The starting design is an 81-residue minibinder against a glycosyltransferase family 4 protein from Roseobacteraceae. Its three helices and two of its strands lie against the target's C-terminal helix, and its third helix also reaches nearby target loops.

Target sequence: MGRNWQAKGGPVALATLHRLREAGLDARLTVIGCSPPEAQGDPHVTIHPQLDKSVPAEAALFQQLYARSHFVVQPSYESYGFAFCEASAHGVPSLCLRVGGVPVRDGVNGFALPPGSGAEAFAARIQATVADPAGYAALCRSTRAEYDQHLNWDAWGARVGDLLRDAVARRRA

Starting design: SDRLRQEFFSNLVFFDNDGNEVSIKLTDDEDGEAVFLVQEEGEEARLVTADQLAAFLKDLRSEDAFLIFNQIFDRLEAAEQ

Folding the sequences together gives this model.
């Protein structure tokens, strides 16, 4: 999850956890960057209010939390998008809303659900995805590949450069 | 499409990671060659080539620009399908 619990879709993520557990999955939620009161005391929620990636021990914890995660769920209408790039770098598929320029491609590095989708839709997607362990493993591999190909700064810069050069060429045509 | 690309670069505006405004415009230099006009908040506007602009954007590492260009990529991809 991220900073600003409400704006990042925190309540929907929490409701998704509850639906998954009602369906019989041993699901757990890790919250990073805030301390939402509504999640405190829930035995299936772990809260890390602040992790400073410039501090080595906290950077290591951040890496460990991603390495243990099966999905990043951030159903925000304000989609910032950078969290999904970080998730992709760790091979962790993202679940979000299809808003703005979210760098999530369905079936490649996660799933971007229609705006207005709620916990039911996110829970259903998670259940469908984990029901196929080989497919989930393939999704994790493609998630990291998407980061390597498109979502790191070198790859992004190359794509931007191509776009800019193409715009110049088309202006002369 | 050519029109969509021209519309994106008529006046593209984003913020750097410090909250300063940056604007980019596709235009012509004094010799009629296509170049980009870059204006950073508090700085003089300058003309740069596509390669110079790409290097500037990569070095800037603006998270706002990252998302805006990803939106542009998505819209161009959709238009070409």
């Amino acid at each position: 999850m991220g900073r600003n619990w409400q704006a990042k879709g925190g309540p929907v993520a929490l409701a998704t956890l509850h639906r998954l557990r009602e369906a019989g999955l041993d699901a757990r939620l890790t919250v990073i960057g805030c301390s939402p009161p509504e999640a405190q005391g829930d035995p299936h929620v772990t809260i890390h209010p602040q992790l400073d990636k410039s501090v080595p021990a906290e950077a290591a914890l951040f890496q460990q939390l991603y390495a243990r995660s099966h999905f990043v769920v951030q159903p925000s209408y304000e989609s910032y998008g950078f969290a999904f790039c970080e998730a992709s770098a760790h091979g962790v598929p993202s679940l979000c809303l299809r808003v703005g320029g979210v760098p999530v491609r369905d079936g490649v590095n996660g799933f971007a659900l229609p705006p207005g989708s709620g916990a039911e839709a996110f829970a259903a997607r998670i259940q469908a995805t984990v029901a196929d362990p080989a497919g989930y493993a393939a999704l994790c591999r493609s998630t990291r590949a998407e980061y390597d190909q498109h979502l790191n700064w070198d790859a992004w810069g190359a794509r931007v450069g191509d776009l800019l050069r193409d715009a110049v060429a088309r202006r002369r045509a | 499409s050519d029109r969509l690309r021209q519309e994106f670069f008529s006046n593209l505006v984003f913020f750097d990671n410090d909250g300063n405004e940056v604007s980019i415009k596709l235009t012509d230099d004094e010799d009629g060659e296509a170049v980009f006009l870059v204006q950073e908040e508090g700085e003089e506007a300058r003309l740069v080539t596509a390669d110079q602009l790409a290097a500037f954007l990569k070095d800037l590492r603006s998270e706002d620009a990252f998302l805006i260009f990803n939106q542009i990529f998505d819209r161009l991809e959709a238009a070409e399908q």

Binder residues F9, F36, L53, L57, F69 and F73 cover a hydrophobic stripe formed by the target's W156, V160, L163 and L164, with salt bridges along the edges. All structures and outcomes here are computed predictions, untested by experiment. Each mutant is made from the template, the best design so far, and swaps always name binder residues.

## T27Q

T27, on strand 2, only grazes target R171. What does the longer side chain of T27Q do?

Result: Computed binding holds level, and the template stays. Q27 also just brushes R171, apparently adding little.

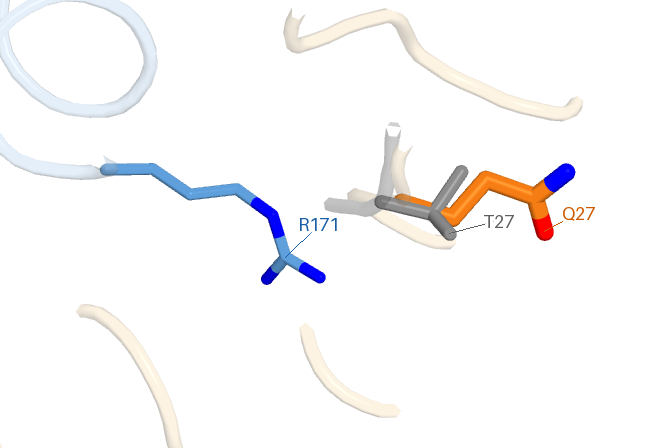
T27Q beside target R171, with the old side chain gray, the new one orange and the target blue. The close-ups each come from a single predicted structure, whose polar contacts are dashed; only those that persist from model to model count as bonds in the text.

## L53A

L53, on helix 2, rests against target L164. What happens when L53A trims it to a methyl group?

Result: Computed binding hardly moves, so the template keeps leucine. Alanine scarcely reaches L164, which suggests this contact bears little load.

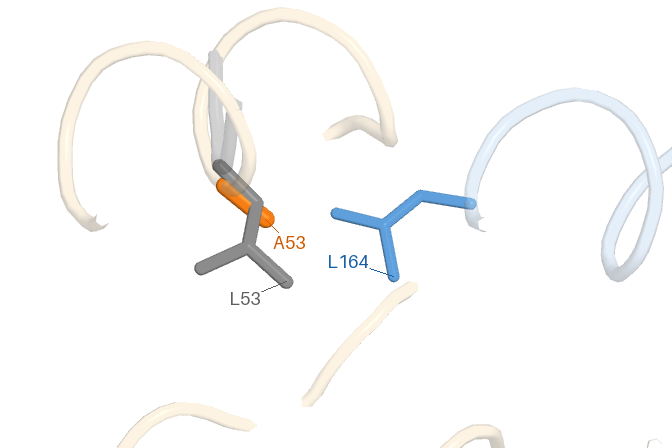
L53A next to target L164.

## F36N/K58L

F36, on strand 3, covers target L164 and V168, while K58, on helix 2, forms a salt bridge with target D154. How does F36N/K58L fare?

Result: Computed binding goes down sharply, and the mutant is discarded. It cannot be placed reliably on the target. Losing the hydrophobic cover, the charge pair or both could be responsible.

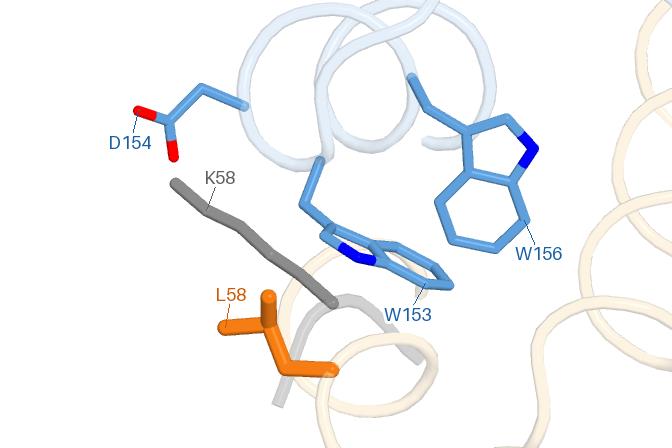
K58L laid onto the template's pose, near target W153, D154 and W156.

## F9I/L67V

F9, on helix 1, touches target L163, L164 and A167; L67, on helix 3, touches target Y80 and G81. What follows when F9I/L67V shrinks both?

Result: The template stands, as computed binding is about the same. I9 loses L164, V67 loses G81, and binder F66 loses a backbone hydrogen bond to target W156. The remaining packing seems sufficient.

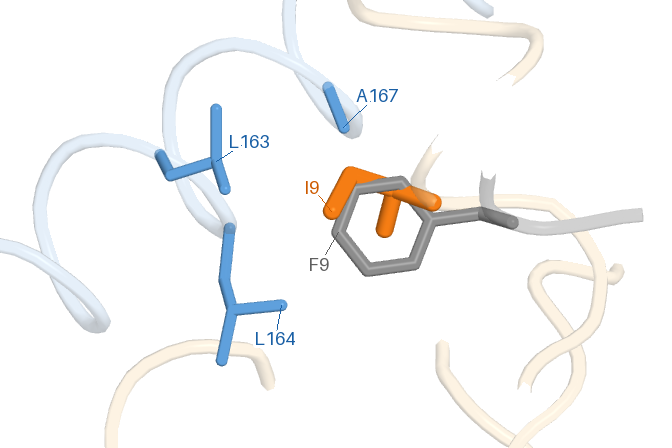
F9I among target L163, L164 and A167.

## R5L/D28F

R5, on helix 1, pairs with target D166 but lies against the like-charged target R170. D28, on strand 2, pairs with target R171. What if R5L/D28F makes both hydrophobic?

Result: Computed binding shows no real change, and neither swap is kept. L5 meets target L163 and R170, and F28 meets target R171, R172 and A173. New packing may offset the lost salt bridges.

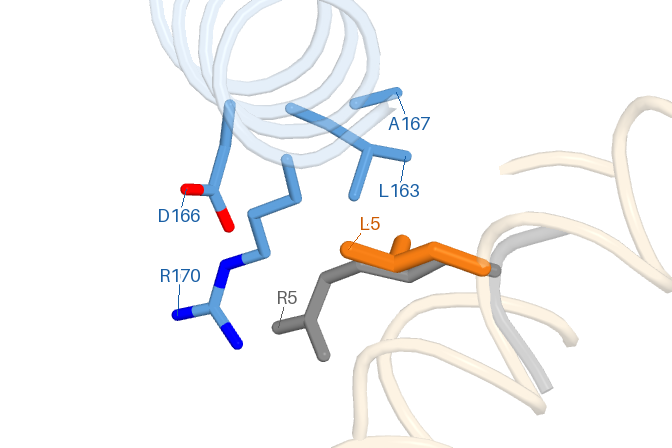
R5L with target L163, D166, A167 and R170.

## R61H/F66Y

R61, in a loop, leans on target W153. F66, on helix 3, sits among target F82, C85, L151, W153 and W156. Which way does R61H/F66Y go?

Result: Computed binding goes up, and this mutant becomes the template. Both residues keep their neighbors, and Y66 adds a hydrogen bond to the backbone of L151. That bond is a plausible cause, although this mutant cannot separate the swaps.

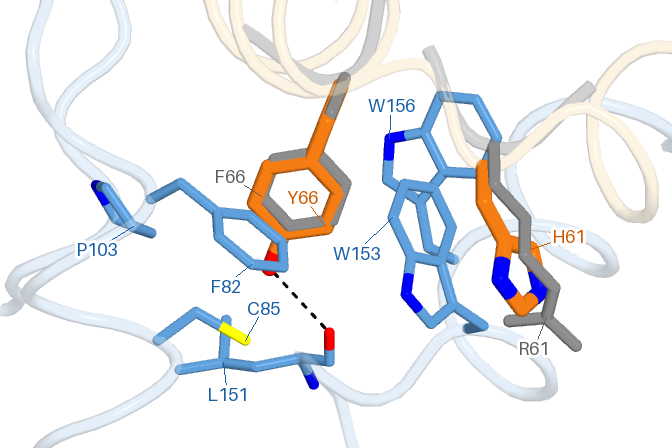
R61H/F66Y with target F82, C85, L151, W153 and W156.

## L53M

Does L53M, which puts a flexible methionine where leucine meets target L164, make a difference?

Result: Computed binding stays put, and so does the template. M53 makes the same contact; as with alanine, the position appears tolerant.

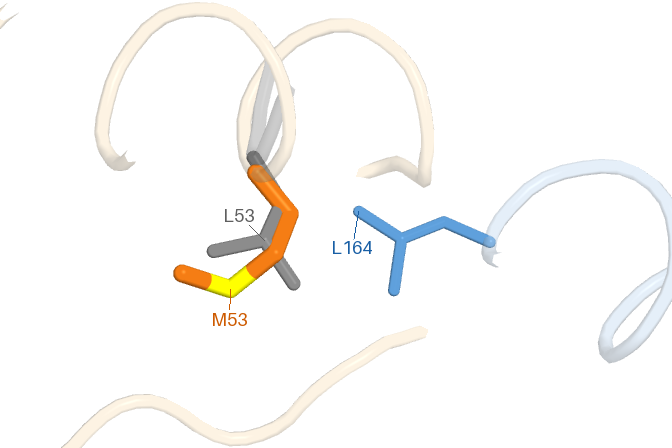
L53M beside target L164.

## H61I/F73D

H61 touches target W153, and F73, on helix 3, lies across target R159, V160 and L163. What comes of H61I/F73D, which brings an acid near that arginine?

Result: Computed binding falls a long way, and both swaps are dropped. I61 still touches W153, but D73 only skims R159 and L163. Binder F69 loses L163, while binder N70 gains a hydrogen bond to R159. Putting a charge on the hydrophobic stripe is a likely cost, though H61I may contribute.

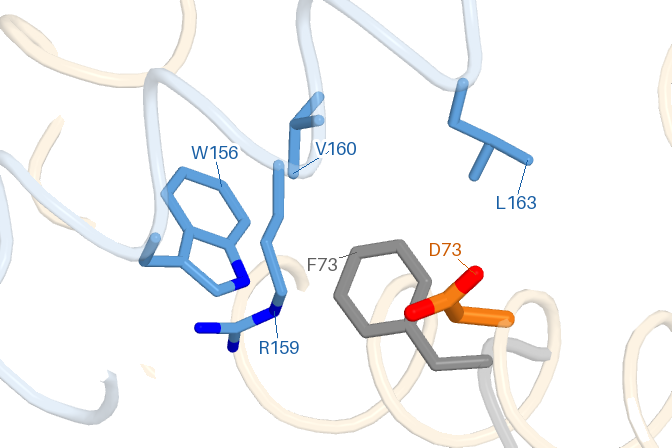
F73D facing target W156, R159, V160 and L163.

## R5I/D28E

R5 and D28 still pair with target D166 and R171, respectively. What happens when R5I/D28E removes one charge and extends the other?

Result: Computed binding is essentially unchanged, leaving the template in place. I5 rests on target A167 and R170, E28 keeps the salt bridge, and binder Q6 gains a hydrogen bond to R171. This edge seems to accept varied chemistry.

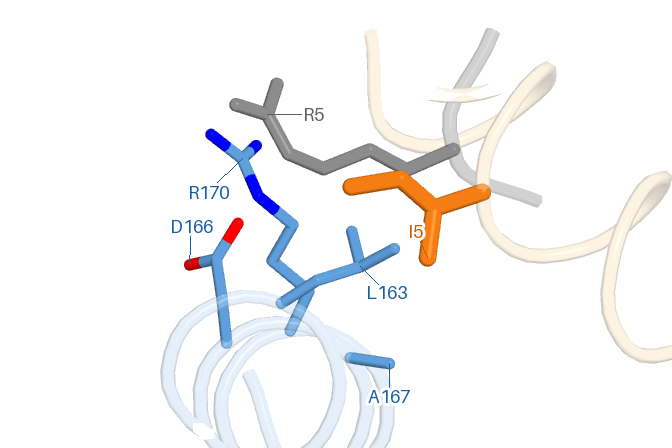
R5I near target L163, D166, A167 and R170.

## Q52E

Q52, on helix 2, has no lasting contact with the target. Does the negative charge of Q52E matter?

Result: There is little effect on computed binding, and the swap is left behind. E52 finds no steady partner either, which probably explains why.

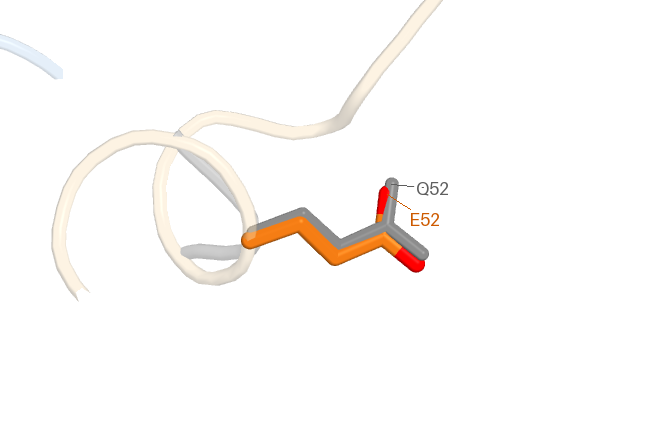
Q52E, with no target residue close enough to draw.

## A34G/A65H

A34, on strand 3, nestles against target V168 and R171; A65, on helix 3, just reaches target W156. How does A34G/A65H, one smaller and one larger, turn out?

Result: Computed binding drops steeply, and the template is retained. The mutant has no dependable bound arrangement, so contacts offer no explanation. Glycine might loosen the strand, or histidine might crowd W156.

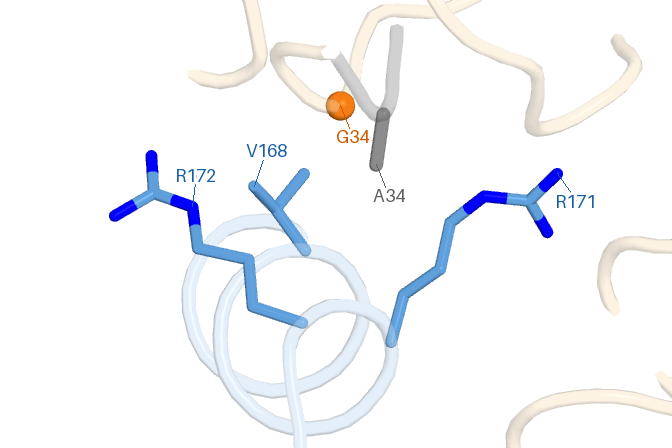
A34G alongside target V168, R171 and R172.

## L67N

In the current template, L67 touches S79 in a target loop. What does L67N, polar but similar in size, do here?

Result: Computed binding goes up by a wide margin, making this the new template. N67 lies against target Y80 and hydrogen bonds to the backbone of target G81 and F82. Its amide probably satisfies backbone groups that neither leucine nor valine can.

Other contacts shift too. Binder E63 gains a salt bridge to target K53, binder K58 reaches target G157, and binder Q71 trades target G101 for S79.

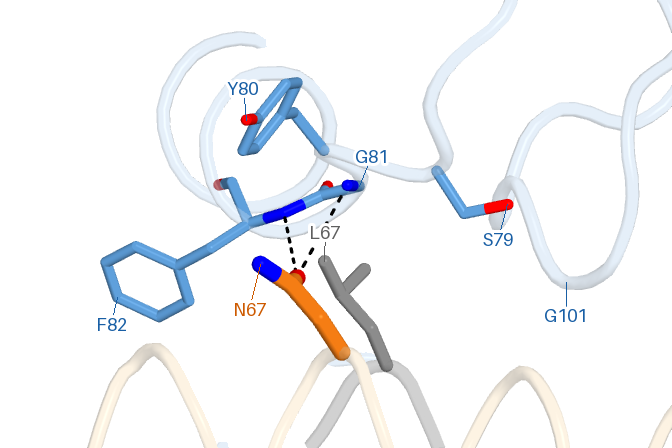
L67N with target S79, Y80, G81, F82 and G101.

## E63D/D74G

On helix 3, E63 pairs with target K53, touches target F82 and sits near the like-charged target E86. D74 hydrogen bonds to the backbone of target G101. What does shortening both through E63D/D74G bring?

Result: Computed binding goes down, so the mutant is set aside. D63 keeps F82 but loses the salt bridge, and G74 hardly reaches G101. Either lost polar contact could account for the decline.

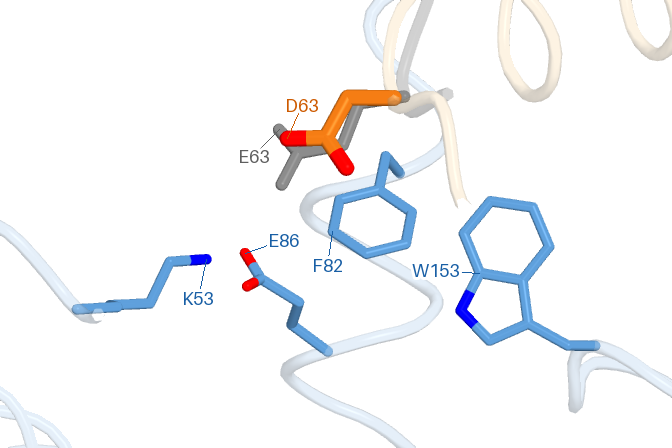
E63D near target K53, F82, E86 and W153.

## L53Y/E63R

L53Y/E63R enlarges the residue on target L164 and reverses the charge facing target K53. What is the net effect?

Result: Computed binding declines, and neither swap survives. Y53 still touches L164 and R63 touches target F82, but the K53 salt bridge is gone and binder K58 loses target G157. Both mutants at position 63 lose that bridge, hinting at its value, though neither isolates it.

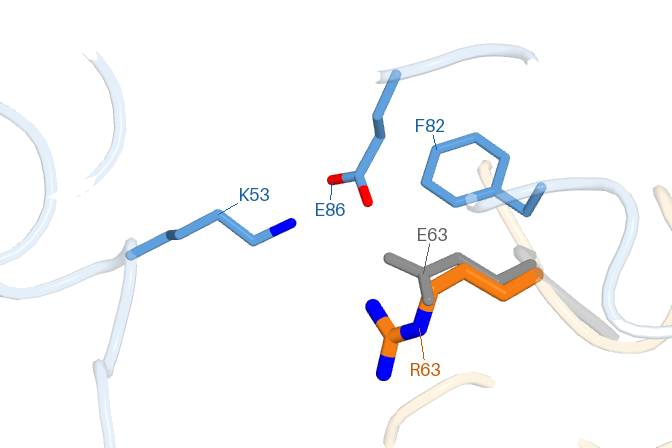
E63R with target K53, F82 and E86.

## F69L

F69, on helix 3, spans target W156, V160 and L163. How does the smaller hydrophobic side chain of F69L compare?

Result: Computed binding goes down, and the template keeps F69. Leucine holds W156 and V160 but misses L163, so the ring's reach seems to matter.

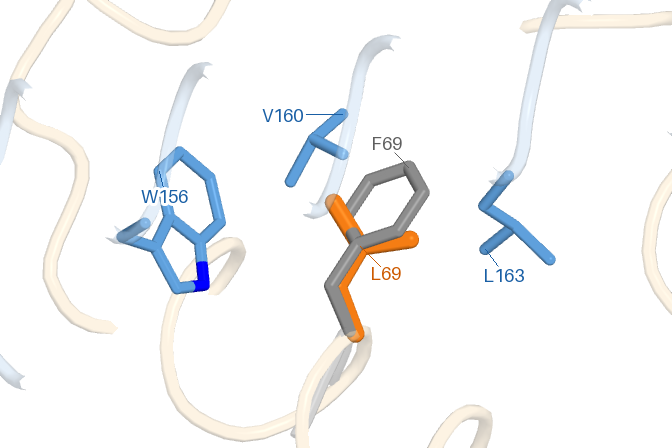
F69L against target W156, V160 and L163.

## D28Y/Y66F

D28 pairs with target R171, and Y66 hydrogen bonds to the backbone of target L151. Where does D28Y/Y66F lead?

Result: A large fall in computed binding rules this mutant out. Y28 lies against R171 without a salt bridge. F66 keeps the ring contacts but lacks the bond to L151, and binder N70 loses a hydrogen bond to target W156. Either swap could be responsible.

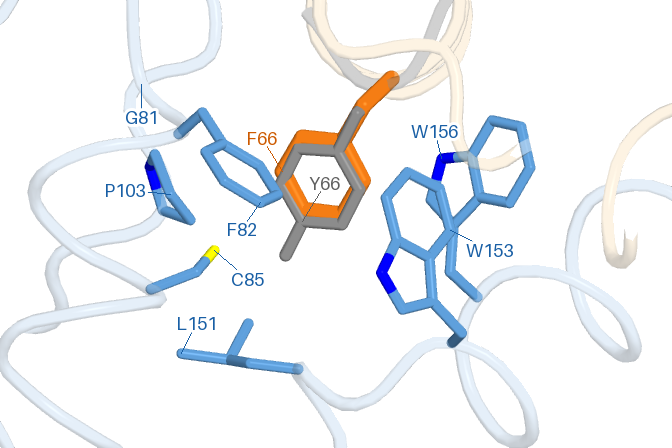
Y66F in the double mutant, with target F82, C85, L151, W153 and W156.

## Y66F

What about Y66F alone, which removes just the hydroxyl that meets target L151?

Result: Computed binding goes far down, and tyrosine stays. F66 still sits among target F82, C85, W153 and W156, which points to the missing hydrogen bond. This swap alone could explain the previous mutant's fall.

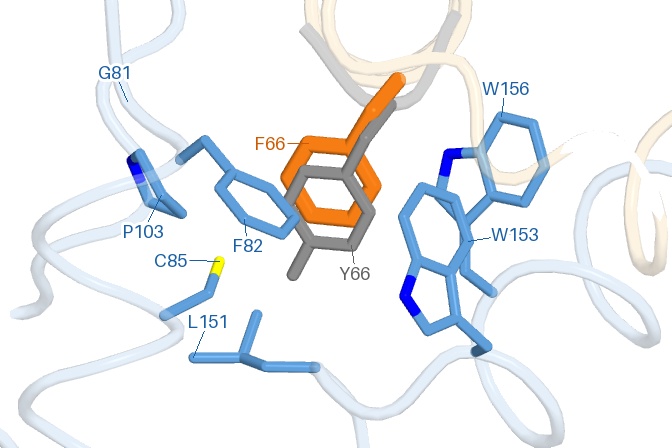
Y66F alone, among target F82, C85, L151, W153 and W156.

## F73L

F73 covers target R159, V160 and L163. What happens when F73L exchanges the ring for a branched chain?

Result: Computed binding is much as before, and the template is unchanged. L73 retains only L163. Set beside the aspartate mutant, this suggests that hydrophobic character matters more here than a ring.

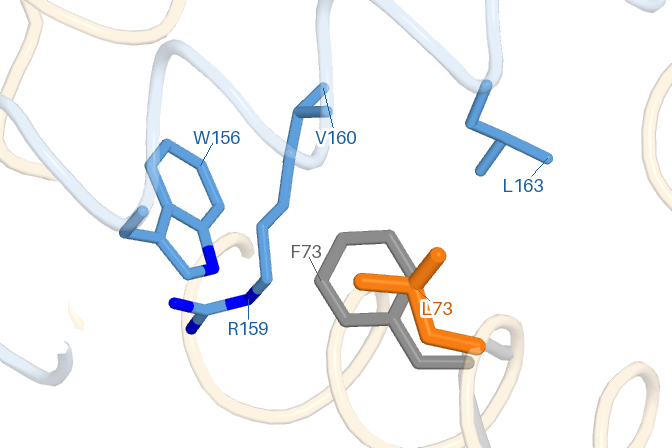
F73L beside target W156, R159, V160 and L163.

## What this target wants

The best design is R61H/F66Y/L67N, with computed binding far above that of the starting design.

Final design: SDRLRQEFFSNLVFFDNDGNEVSIKLTDDEDGEAVFLVQEEGEEARLVTADQLAAFLKDLHSEDAYNIFNQIFDRLEAAEQ

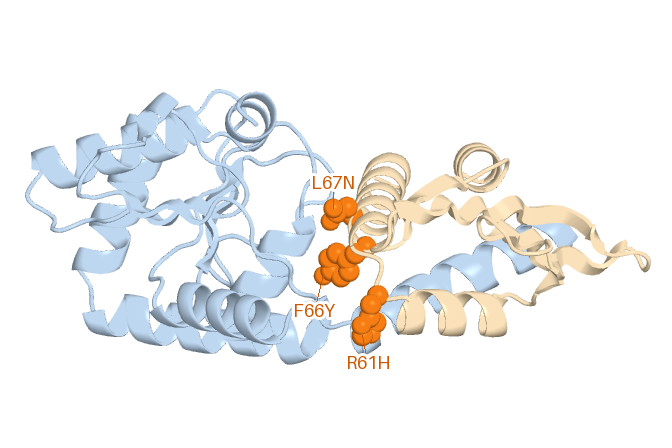
The final complex, with the target pale blue, the binder pale orange and the side chains of R61H/F66Y/L67N as orange spheres.

The predictions favor a binder whose third helix combines hydrophobic packing with hydrogen bonds to the target's backbone. The clearest preferences are tyrosine at 66, bonding to target L151; asparagine at 67, bonding to target G81 and F82; and phenylalanine at 69, spanning the hydrophobic stripe. Position 73 accepts phenylalanine or leucine. H61 is carried along, but its own contribution is unknown.

Less directly, the double mutants favor keeping F36 on the stripe, K58 and E63 in their salt bridges, D74 at the target's G101 loop, and alanines at 34 and 65. Binder positions 5, 9, 27, 28, 52 and 53 each tolerate some change without predicted gain. The swaps to avoid are those that remove hydrogen bonds from binder side chains to the target's backbone or shorten the reach at 69, and probably those that put polar side chains on the hydrophobic stripe.